Biochemist: The target is Endonuclease III from the TACK group: MSLPGIGPKTADILLLFCAGKPVLPVDTHVNRVSKRLGLVSLDDKDYDSIRMKLEGLYAPEDYFAVHMLFIALGRKYCKALKPLCNLCPLNGLCPSAKF

The starting nanobody, numbered sequentially like the target, is: QVQLQESGGGLVQAGGSLRLSCAASERDAFFTSMGWFRQGPGKEREFAAAIGFLSGSIYYADSVKGRFTISRDNDKNTVYLQMNSLKPDDTAVYYCAASSSLILKFYYREELYDYWGQGTQVTVSS

Computed backbone of the complex, before any changes:
Amino acid sequence: MSLPGIGPKTADILLLFCAGKPVLPVDTHVNRVSKRLGLVSLDDKDYDSIRMKLEGLYAPEDYFAVHMLFIALGRKYCKALKPLCNLCPLNGLCPSAKF
Amino acid sequence: QVQLQESGGGLVQAGGSLRLSCAASERDAFFTSMGWFRQGPGKEREFAAAIGFLSGSIYYADSVKGRFTISRDNDKNTVYLQMNSLKPDDTAVYYCAASSSLILKFYYREELYDYWGQGTQVTVSS
Repeated sequence: MSLPGIGPKTADILLLFCAGKPVLPVDTHVNRVSKRLGLVSLDDKDYDSIRMKLEGLYAPEDYFAVHMLFIALGRKYCKALKPLCNLCPLNGLCPSAKF
Repeated sequence: QVQLQESGGGLVQAGGSLRLSCAASERDAFFTSMGWFRQGPGKEREFAAAIGFLSGSIYYADSVKGRFTISRDNDKNTVYLQMNSLKPDDTAVYYCAASSSLILKFYYREELYDYWGQGTQVTVSS
């Protein structure tokens, strides 16, 4: 089951909130973007550790918006290969930005 | 340099209303939140209200809930604080603050805000 991202489905959104516990899911985009932004250590490979560190940075009501933002950034700009940092709206904040 | 400019302060009778505005000098500055803090005579500066720009989440100090409303101008770097049912204890210098931090927890903490206005005086008389 996929979680909400760019173009979310109602079922994905309801799963996130109907579990009664807001979570910030960590997929491959969230993992890569959060690490490049310096929010999580590059050496942290444990899913629960990464998720809990990210959840510690945001209020639960922001988890969905942050999740969607990181997925969008990862798909459009912060690509795994040849990231488009010159076009990334966060390039001024990003310690990993390459031009 | 990003500068924040407050406006709308003044003198008002208890029970009255004021609307504060805050605008950033750089329209395209990247902010993740903006908010209002206040400092009464002889008091420490305290949180009043904030709005997160990613989800639109809104936060208020308990002392102003139900009386103050923060809003944002259509995704611009302009925020407003509508202050109703004003009390003498609301007398303070009101500061606008903005953050570019990707850490959006605890909007009430001054340390999360990178940019500050000069403040605008609000005086509520009996």

All structures and binding effects here are computed rather than measured, and may be mistaken.

The first trial is L54F, in the binder's CDR2, where Leu54 rests against target Leu69. Is it expected to enhance or reduce affinity?

Structural biologist: It is expected to reduce it, so the starting design stays. No reliable binding position emerges; an aromatic ring may be too bulky here.

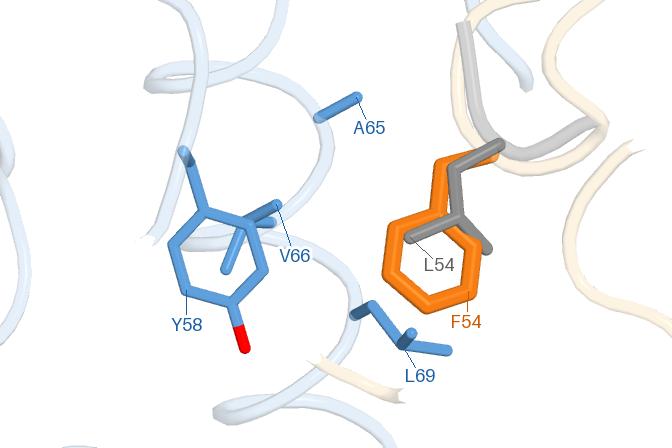
L54F, with the old side chain gray, the new orange, and target Tyr58, Ala65, Val66 and Leu69 blue. These views use one predicted model apiece and draw its polar contacts as dashes; the discussion ignores those that don't recur across predictions.

Biochemist: Next come G52I, I58T and K105R. Binder Gly52 and Ile58 have no steady contacts, while Lys105, in CDR3, meets target Tyr58 and hydrogen-bonds to Leu57, backbone to backbone. Might this variant bind more poorly?

Structural biologist: No; it should bind better, and becomes the running best. Arg105 keeps the bond and lies against target Gly56, Leu57 and Tyr58. Ile52 grazes target Asp62, and Thr58 makes no steady contact. Arginine's broader contact may help, but its contribution isn't isolated.

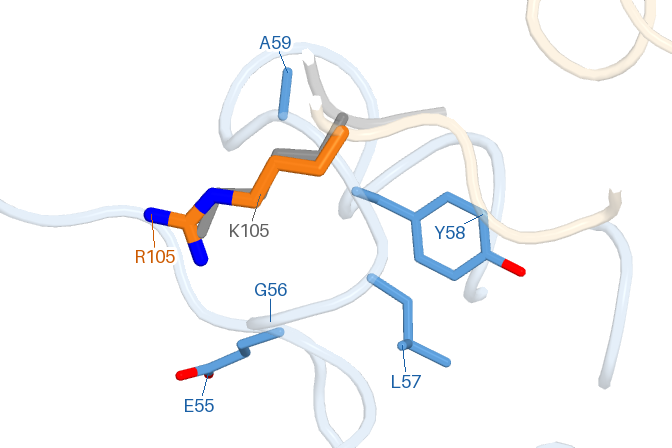
K105R beside target Gly56, Leu57 and Tyr58.

Biochemist: Binder Ile103 touches target Leu39 and Leu57, Arg105 has those new contacts, and Leu112 has no steady partner. True or false: I103L, R105K and L112V together weaken binding.

Structural biologist: True, predicted binding is far weaker, with no dependable pose. Altering two contact residues may unsettle CDR3, though Val112 could also matter.

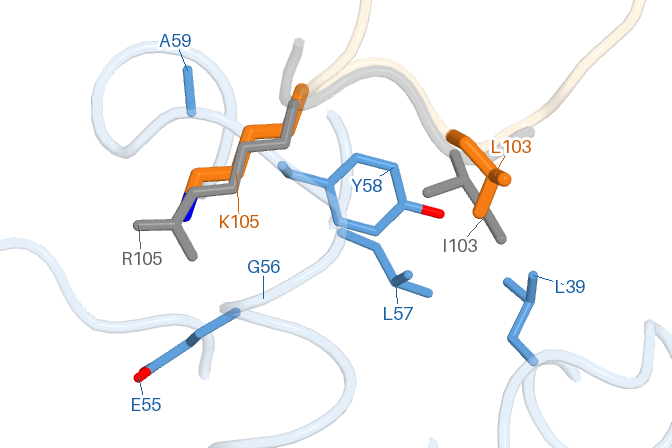
R105K and I103L near target Leu39, Leu57 and Tyr58.

Biochemist: After I103Q alone, replacing that isoleucine against target Leu39 and Leu57, does the nanobody bind more or less avidly?

Structural biologist: Less avidly, the prediction suggests. Gln103 touches only target Leu57, and a polar amide probably suits these leucines poorly.

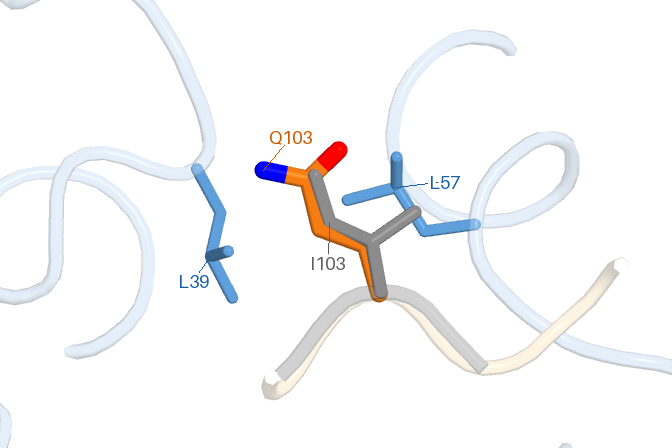
I103Q with target Leu39 and Leu57.

Biochemist: Binder Ser55 hydrogen-bonds to target Asp62. Binder Leu102 nestles against target Leu37 and Leu93, with a backbone hydrogen bond to Tyr58. Should S55K with L102W enhance or reduce affinity?

Structural biologist: A large reduction is expected, and the binder can't be placed with confidence. Tryptophan may crowd the leucine patch, or lysine may forfeit serine's short hydrogen bond.

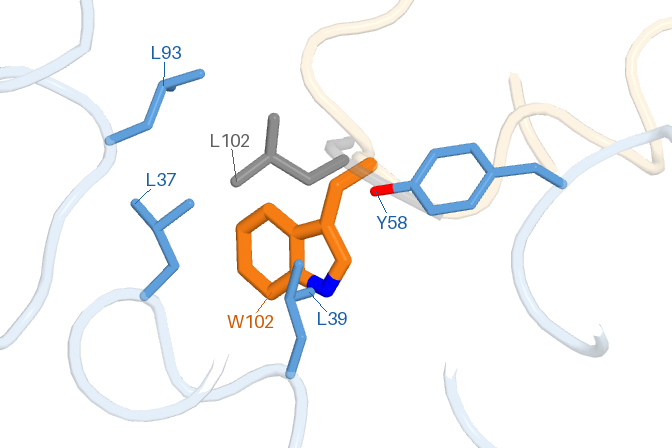
L102W laid onto the earlier pose, with target Leu37, Leu39, Tyr58 and Leu93.

Biochemist: Binder Phe30, in CDR1, leans on target Leu93, which binder Ser100 just brushes. Might F30W with S100L bind more poorly?

Structural biologist: Yes, poorer binding is expected. Trp30 reaches target Pro89, Gly92 and Leu93, while Leu100 still only brushes Leu93. The wider contact doesn't explain the decline.

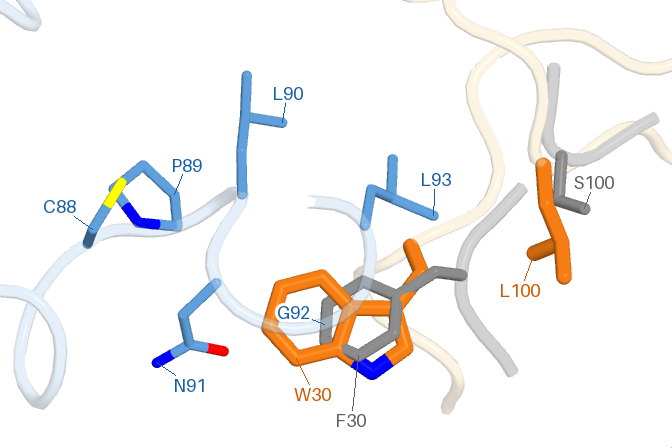
F30W and S100L near target Pro89, Gly92 and Leu93.

Biochemist: L54I and S100T change the leucine on target Leu69 and the serine skimming target Leu93. True or false: they weaken binding.

Structural biologist: False, it is predicted to strengthen, giving a new running best. Ile54 and Thr100 keep the same partners. Their branched shapes might fit better, but the contacts reveal no clear cause.

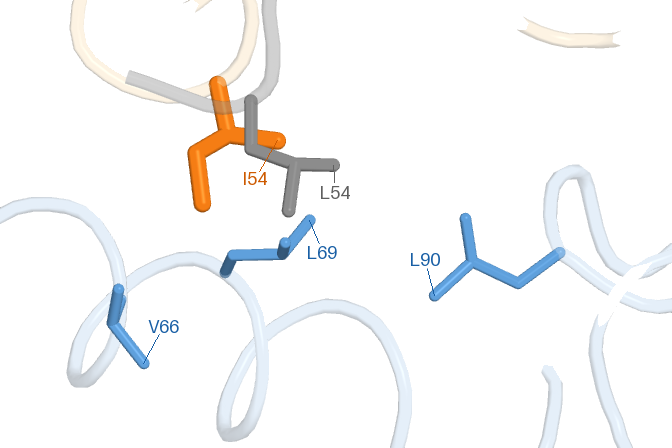
L54I with target Val66, Leu69 and Leu90.

Biochemist: Binder Ser55 and Ser57 both hydrogen-bond to target Asp62, and Leu102 now sits among target Leu37, Leu90 and Leu93. After S55G, S57D and L102W, is binding more or less avid?

Structural biologist: Far less avid in the prediction, with no settled pose. Glycine lacks the hydroxyl, aspartate may repel target Asp62, and tryptophan may again be oversized.

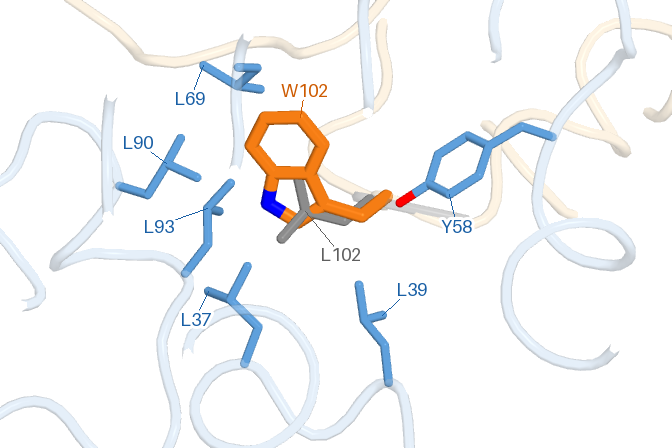
L102W laid onto the earlier pose, with target Leu37, Leu90 and Leu93.

Biochemist: I54W, S55W and L102E alter the residues facing target Leu69, Asp62 and the leucine patch, respectively. Are they expected to be affinity-enhancing or affinity-reducing?

Structural biologist: They are expected to be strongly reducing, and no convincing complex forms. Burying glutamate among leucines is probably costly, and two tryptophans could crowd CDR2.

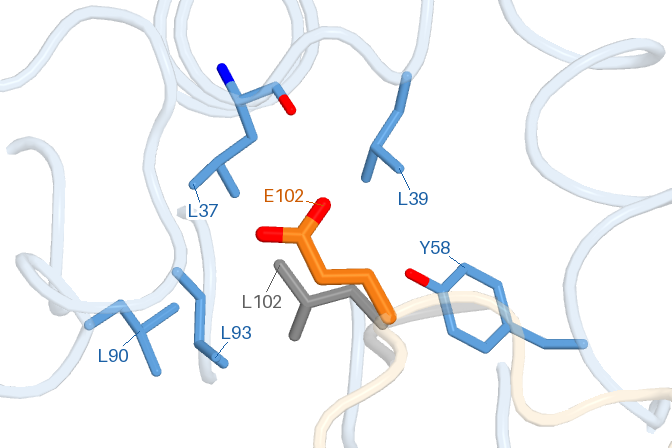
L102E laid onto the earlier pose, with target Leu37, Leu39, Leu90 and Leu93.

Biochemist: Binder Thr100 grazes target Leu93, part of the patch holding Leu102. Might T100M with L102Y bind more poorly?

Structural biologist: Yes, much poorer binding is expected, and the pose is uncertain. An aromatic at binder position 102 again looks unwelcome, although other mutations accompany it each time.

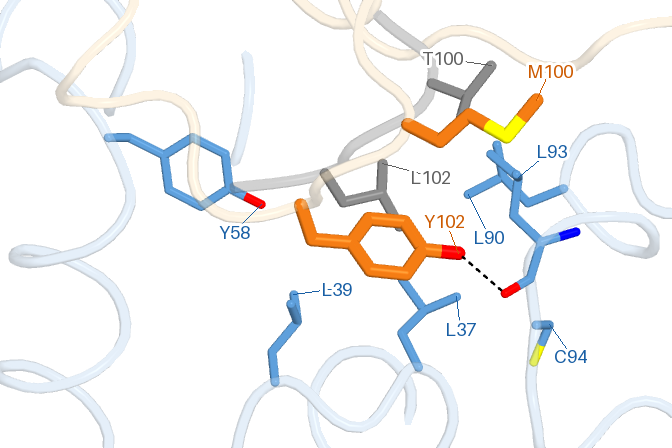
L102Y and T100M near target Leu37, Leu90 and Leu93.

Biochemist: True or false: T100Q alone, at that glancing contact with target Leu93, makes a weaker binder.

Structural biologist: False; predicted binding barely shifts, and the running best keeps Thr100. Gln100 settles against target Leu93 while binder Leu102 loses that contact, perhaps an even trade.

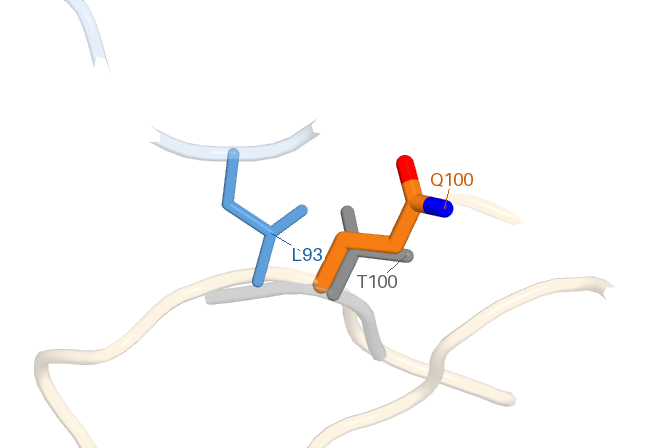
T100Q beside target Leu93.

Biochemist: Binder Thr100 skims target Leu93, Ile103 meets target Leu39 and Leu57, and Arg105 lies along target Leu57 and Tyr58. After T100N, I103L and R105K, is binding more or less avid?

Structural biologist: Less avid, as modelled. Asn100 and Lys105 preserve the contacts, but Leu103 misses target Leu39. Binder Ser55 and Leu102 also lose packing against target Asp62 and Leu90, respectively, suggesting a generally looser fit.

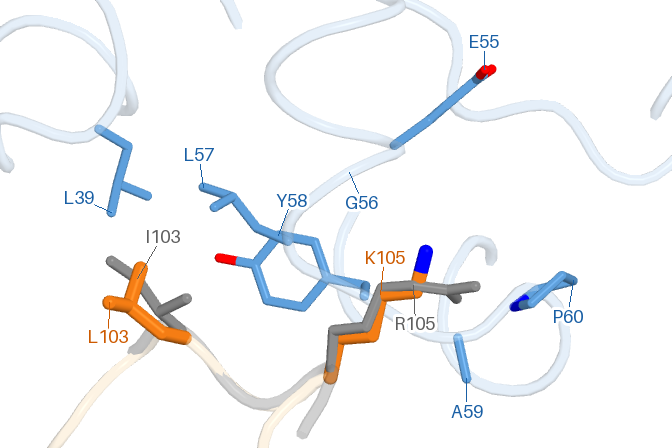
R105K and I103L with target Leu39, Leu57 and Tyr58.

Biochemist: R105H replaces the arginine that touches target Tyr58 and pairs with the Leu57 backbone. Should it enhance or reduce affinity?

Structural biologist: It is expected to reduce it sharply, leaving no trustworthy pose. Histidine's short ring may fit badly where flexible arginine or lysine allows the backbones to pair.

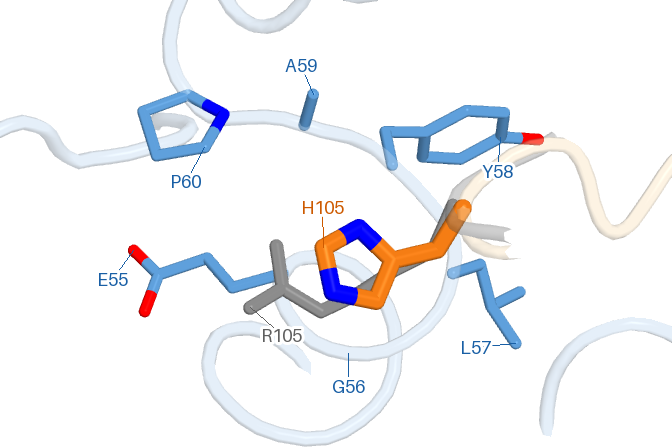
R105H beside target Gly56, Leu57 and Tyr58.

Biochemist: Binder Ser57 hydrogen-bonds to target Asp62, and Ile103 contacts target Leu39 and Leu57. Might S57Y with I103Y bind more poorly?

Structural biologist: Yes, poorer binding is predicted. Tyr103 retains both leucines, but Tyr57 trades the hydrogen bond for contact with target Glu61, and binder Leu102 loses target Leu90. The missing bond is one plausible cause.

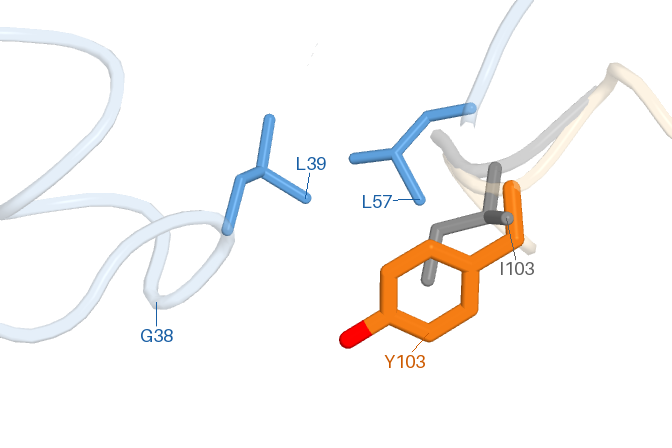
I103Y with target Gly38, Leu39 and Leu57.

Biochemist: Binder Leu112, in CDR3, has no steady contact with the target. True or false: L112E weakens binding.

Structural biologist: False, computed binding is stronger, and this becomes the running best. Glu112 has no steady partner either, and binder Ile103 loses target Leu39, so contacts don't explain the gain. An indirect effect on the loop is possible.

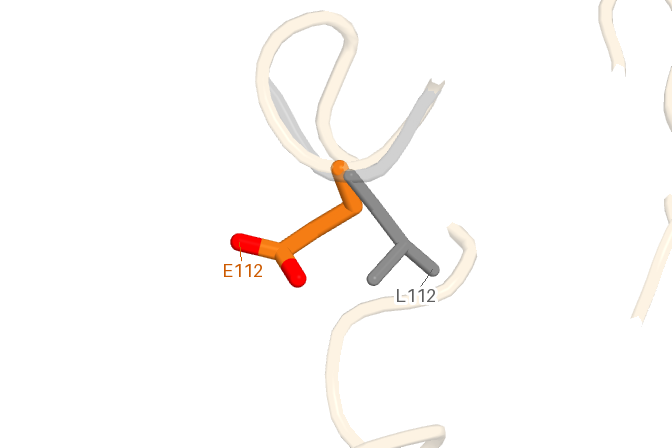
L112E, with the old binder laid onto the new pose and no target residue close enough to draw.

Biochemist: T100R, R105K and E112R change that glutamate, the threonine grazing target Leu93, and the arginine along target Leu57 and Tyr58. Is binding then more or less avid?

Structural biologist: Less avid, by prediction. Arg100 gains a hydrogen bond to the backbone of target Gly92, Lys105 keeps arginine's contacts, and Arg112 has no steady ones. The added positive charge might be unfavorable, but the cause is unresolved.

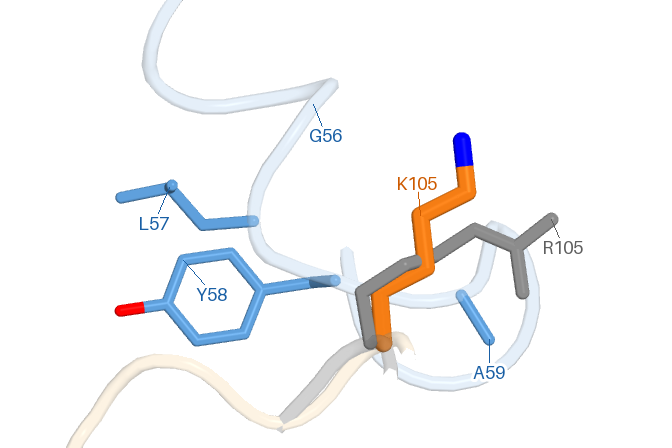
R105K near target Gly56, Leu57, Tyr58 and Ala59.

Biochemist: Binder Leu102 touches target Leu37, Leu90 and Leu93. Is L102I expected to enhance or reduce affinity?

Structural biologist: It is expected to reduce it. Ile102 keeps the backbone bond to target Tyr58 and touches Leu37 and Leu39, but gives up Leu90 and Leu93. Binder Ile54 and Ile103 gain target Ala65 and Leu39, respectively, apparently without compensating. Leucine's shape probably spans the patch better.

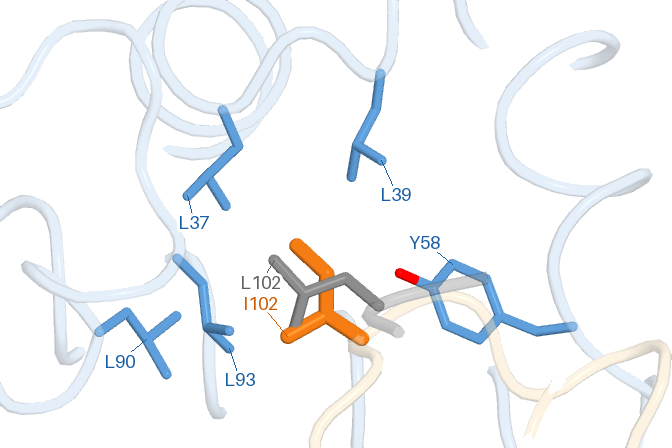
L102I among target Leu37, Leu39, Tyr58, Leu90 and Leu93.

Biochemist: Binder Phe30 now rests on target Leu90, and Thr100 brushes target Leu93. Might F30N with T100S bind more poorly?

Structural biologist: No; it should bind better, and becomes the running best. Asn30 lies against target Leu93, which Ser100 only grazes. Smaller residues may ease the fit, though neither mutation can be credited alone.

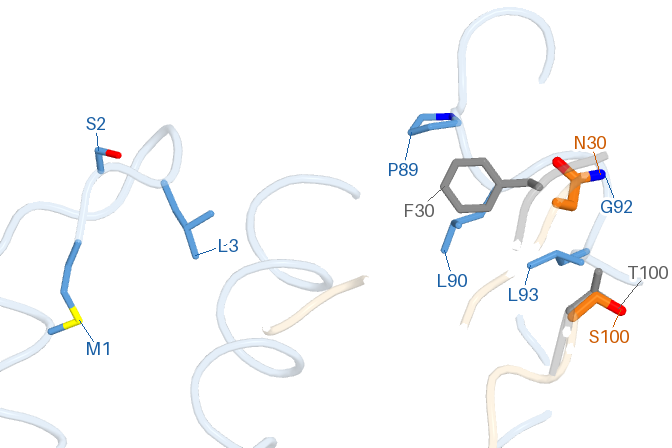
F30N and T100S near target Leu90, Gly92 and Leu93.

Biochemist: Which design is best overall?

Structural biologist: That one, carrying F30N, G52I, L54I, I58T, K105R and L112E, with position 100 back to serine. It is predicted to bind far better than the start, through a confidently modelled interface: QVQLQESGGGLVQAGGSLRLSCAASERDANFTSMGWFRQGPGKEREFAAAIIFISGSTYYADSVKGRFTISRDNDKNTVYLQMNSLKPDDTAVYYCAASSSLILRFYYREEEYDYWGQGTQVTVSS

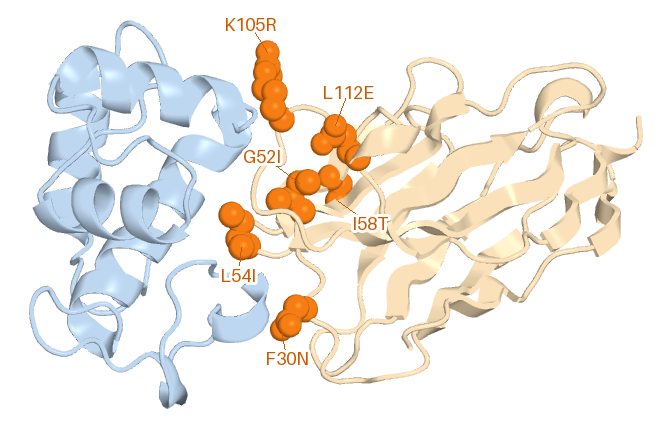
The final complex, target pale blue and binder pale orange, with side chains that differ from the start as orange spheres.

Biochemist: What does this target want from a binder?

Structural biologist: The predictions favor an aliphatic CDR3 core: Leu102 spanning target Leu37, Leu39, Leu90 and Leu93, and Ile103 against target Leu57. Binder Leu104 and Arg105 hydrogen-bond to that same Leu57 backbone, and position 105 seems to need a long, flexible side chain.

In CDR2, they favor Ile54 against target Val66 and Leu69, with the hydroxyls of Ser55, Ser57 and Tyr59 around target Asp62. Modest polar residues suit binder positions 30 and 100, and glutamate is favored at 112 despite making no steady contact.

They argue against Phe54, Ile102, Gln103 and His105 in the binder, each unfavorable alone. Less certainly, since those mutations come in groups, they discourage aromatic or acidic residues at 102 and replacing the two serines that hold target Asp62.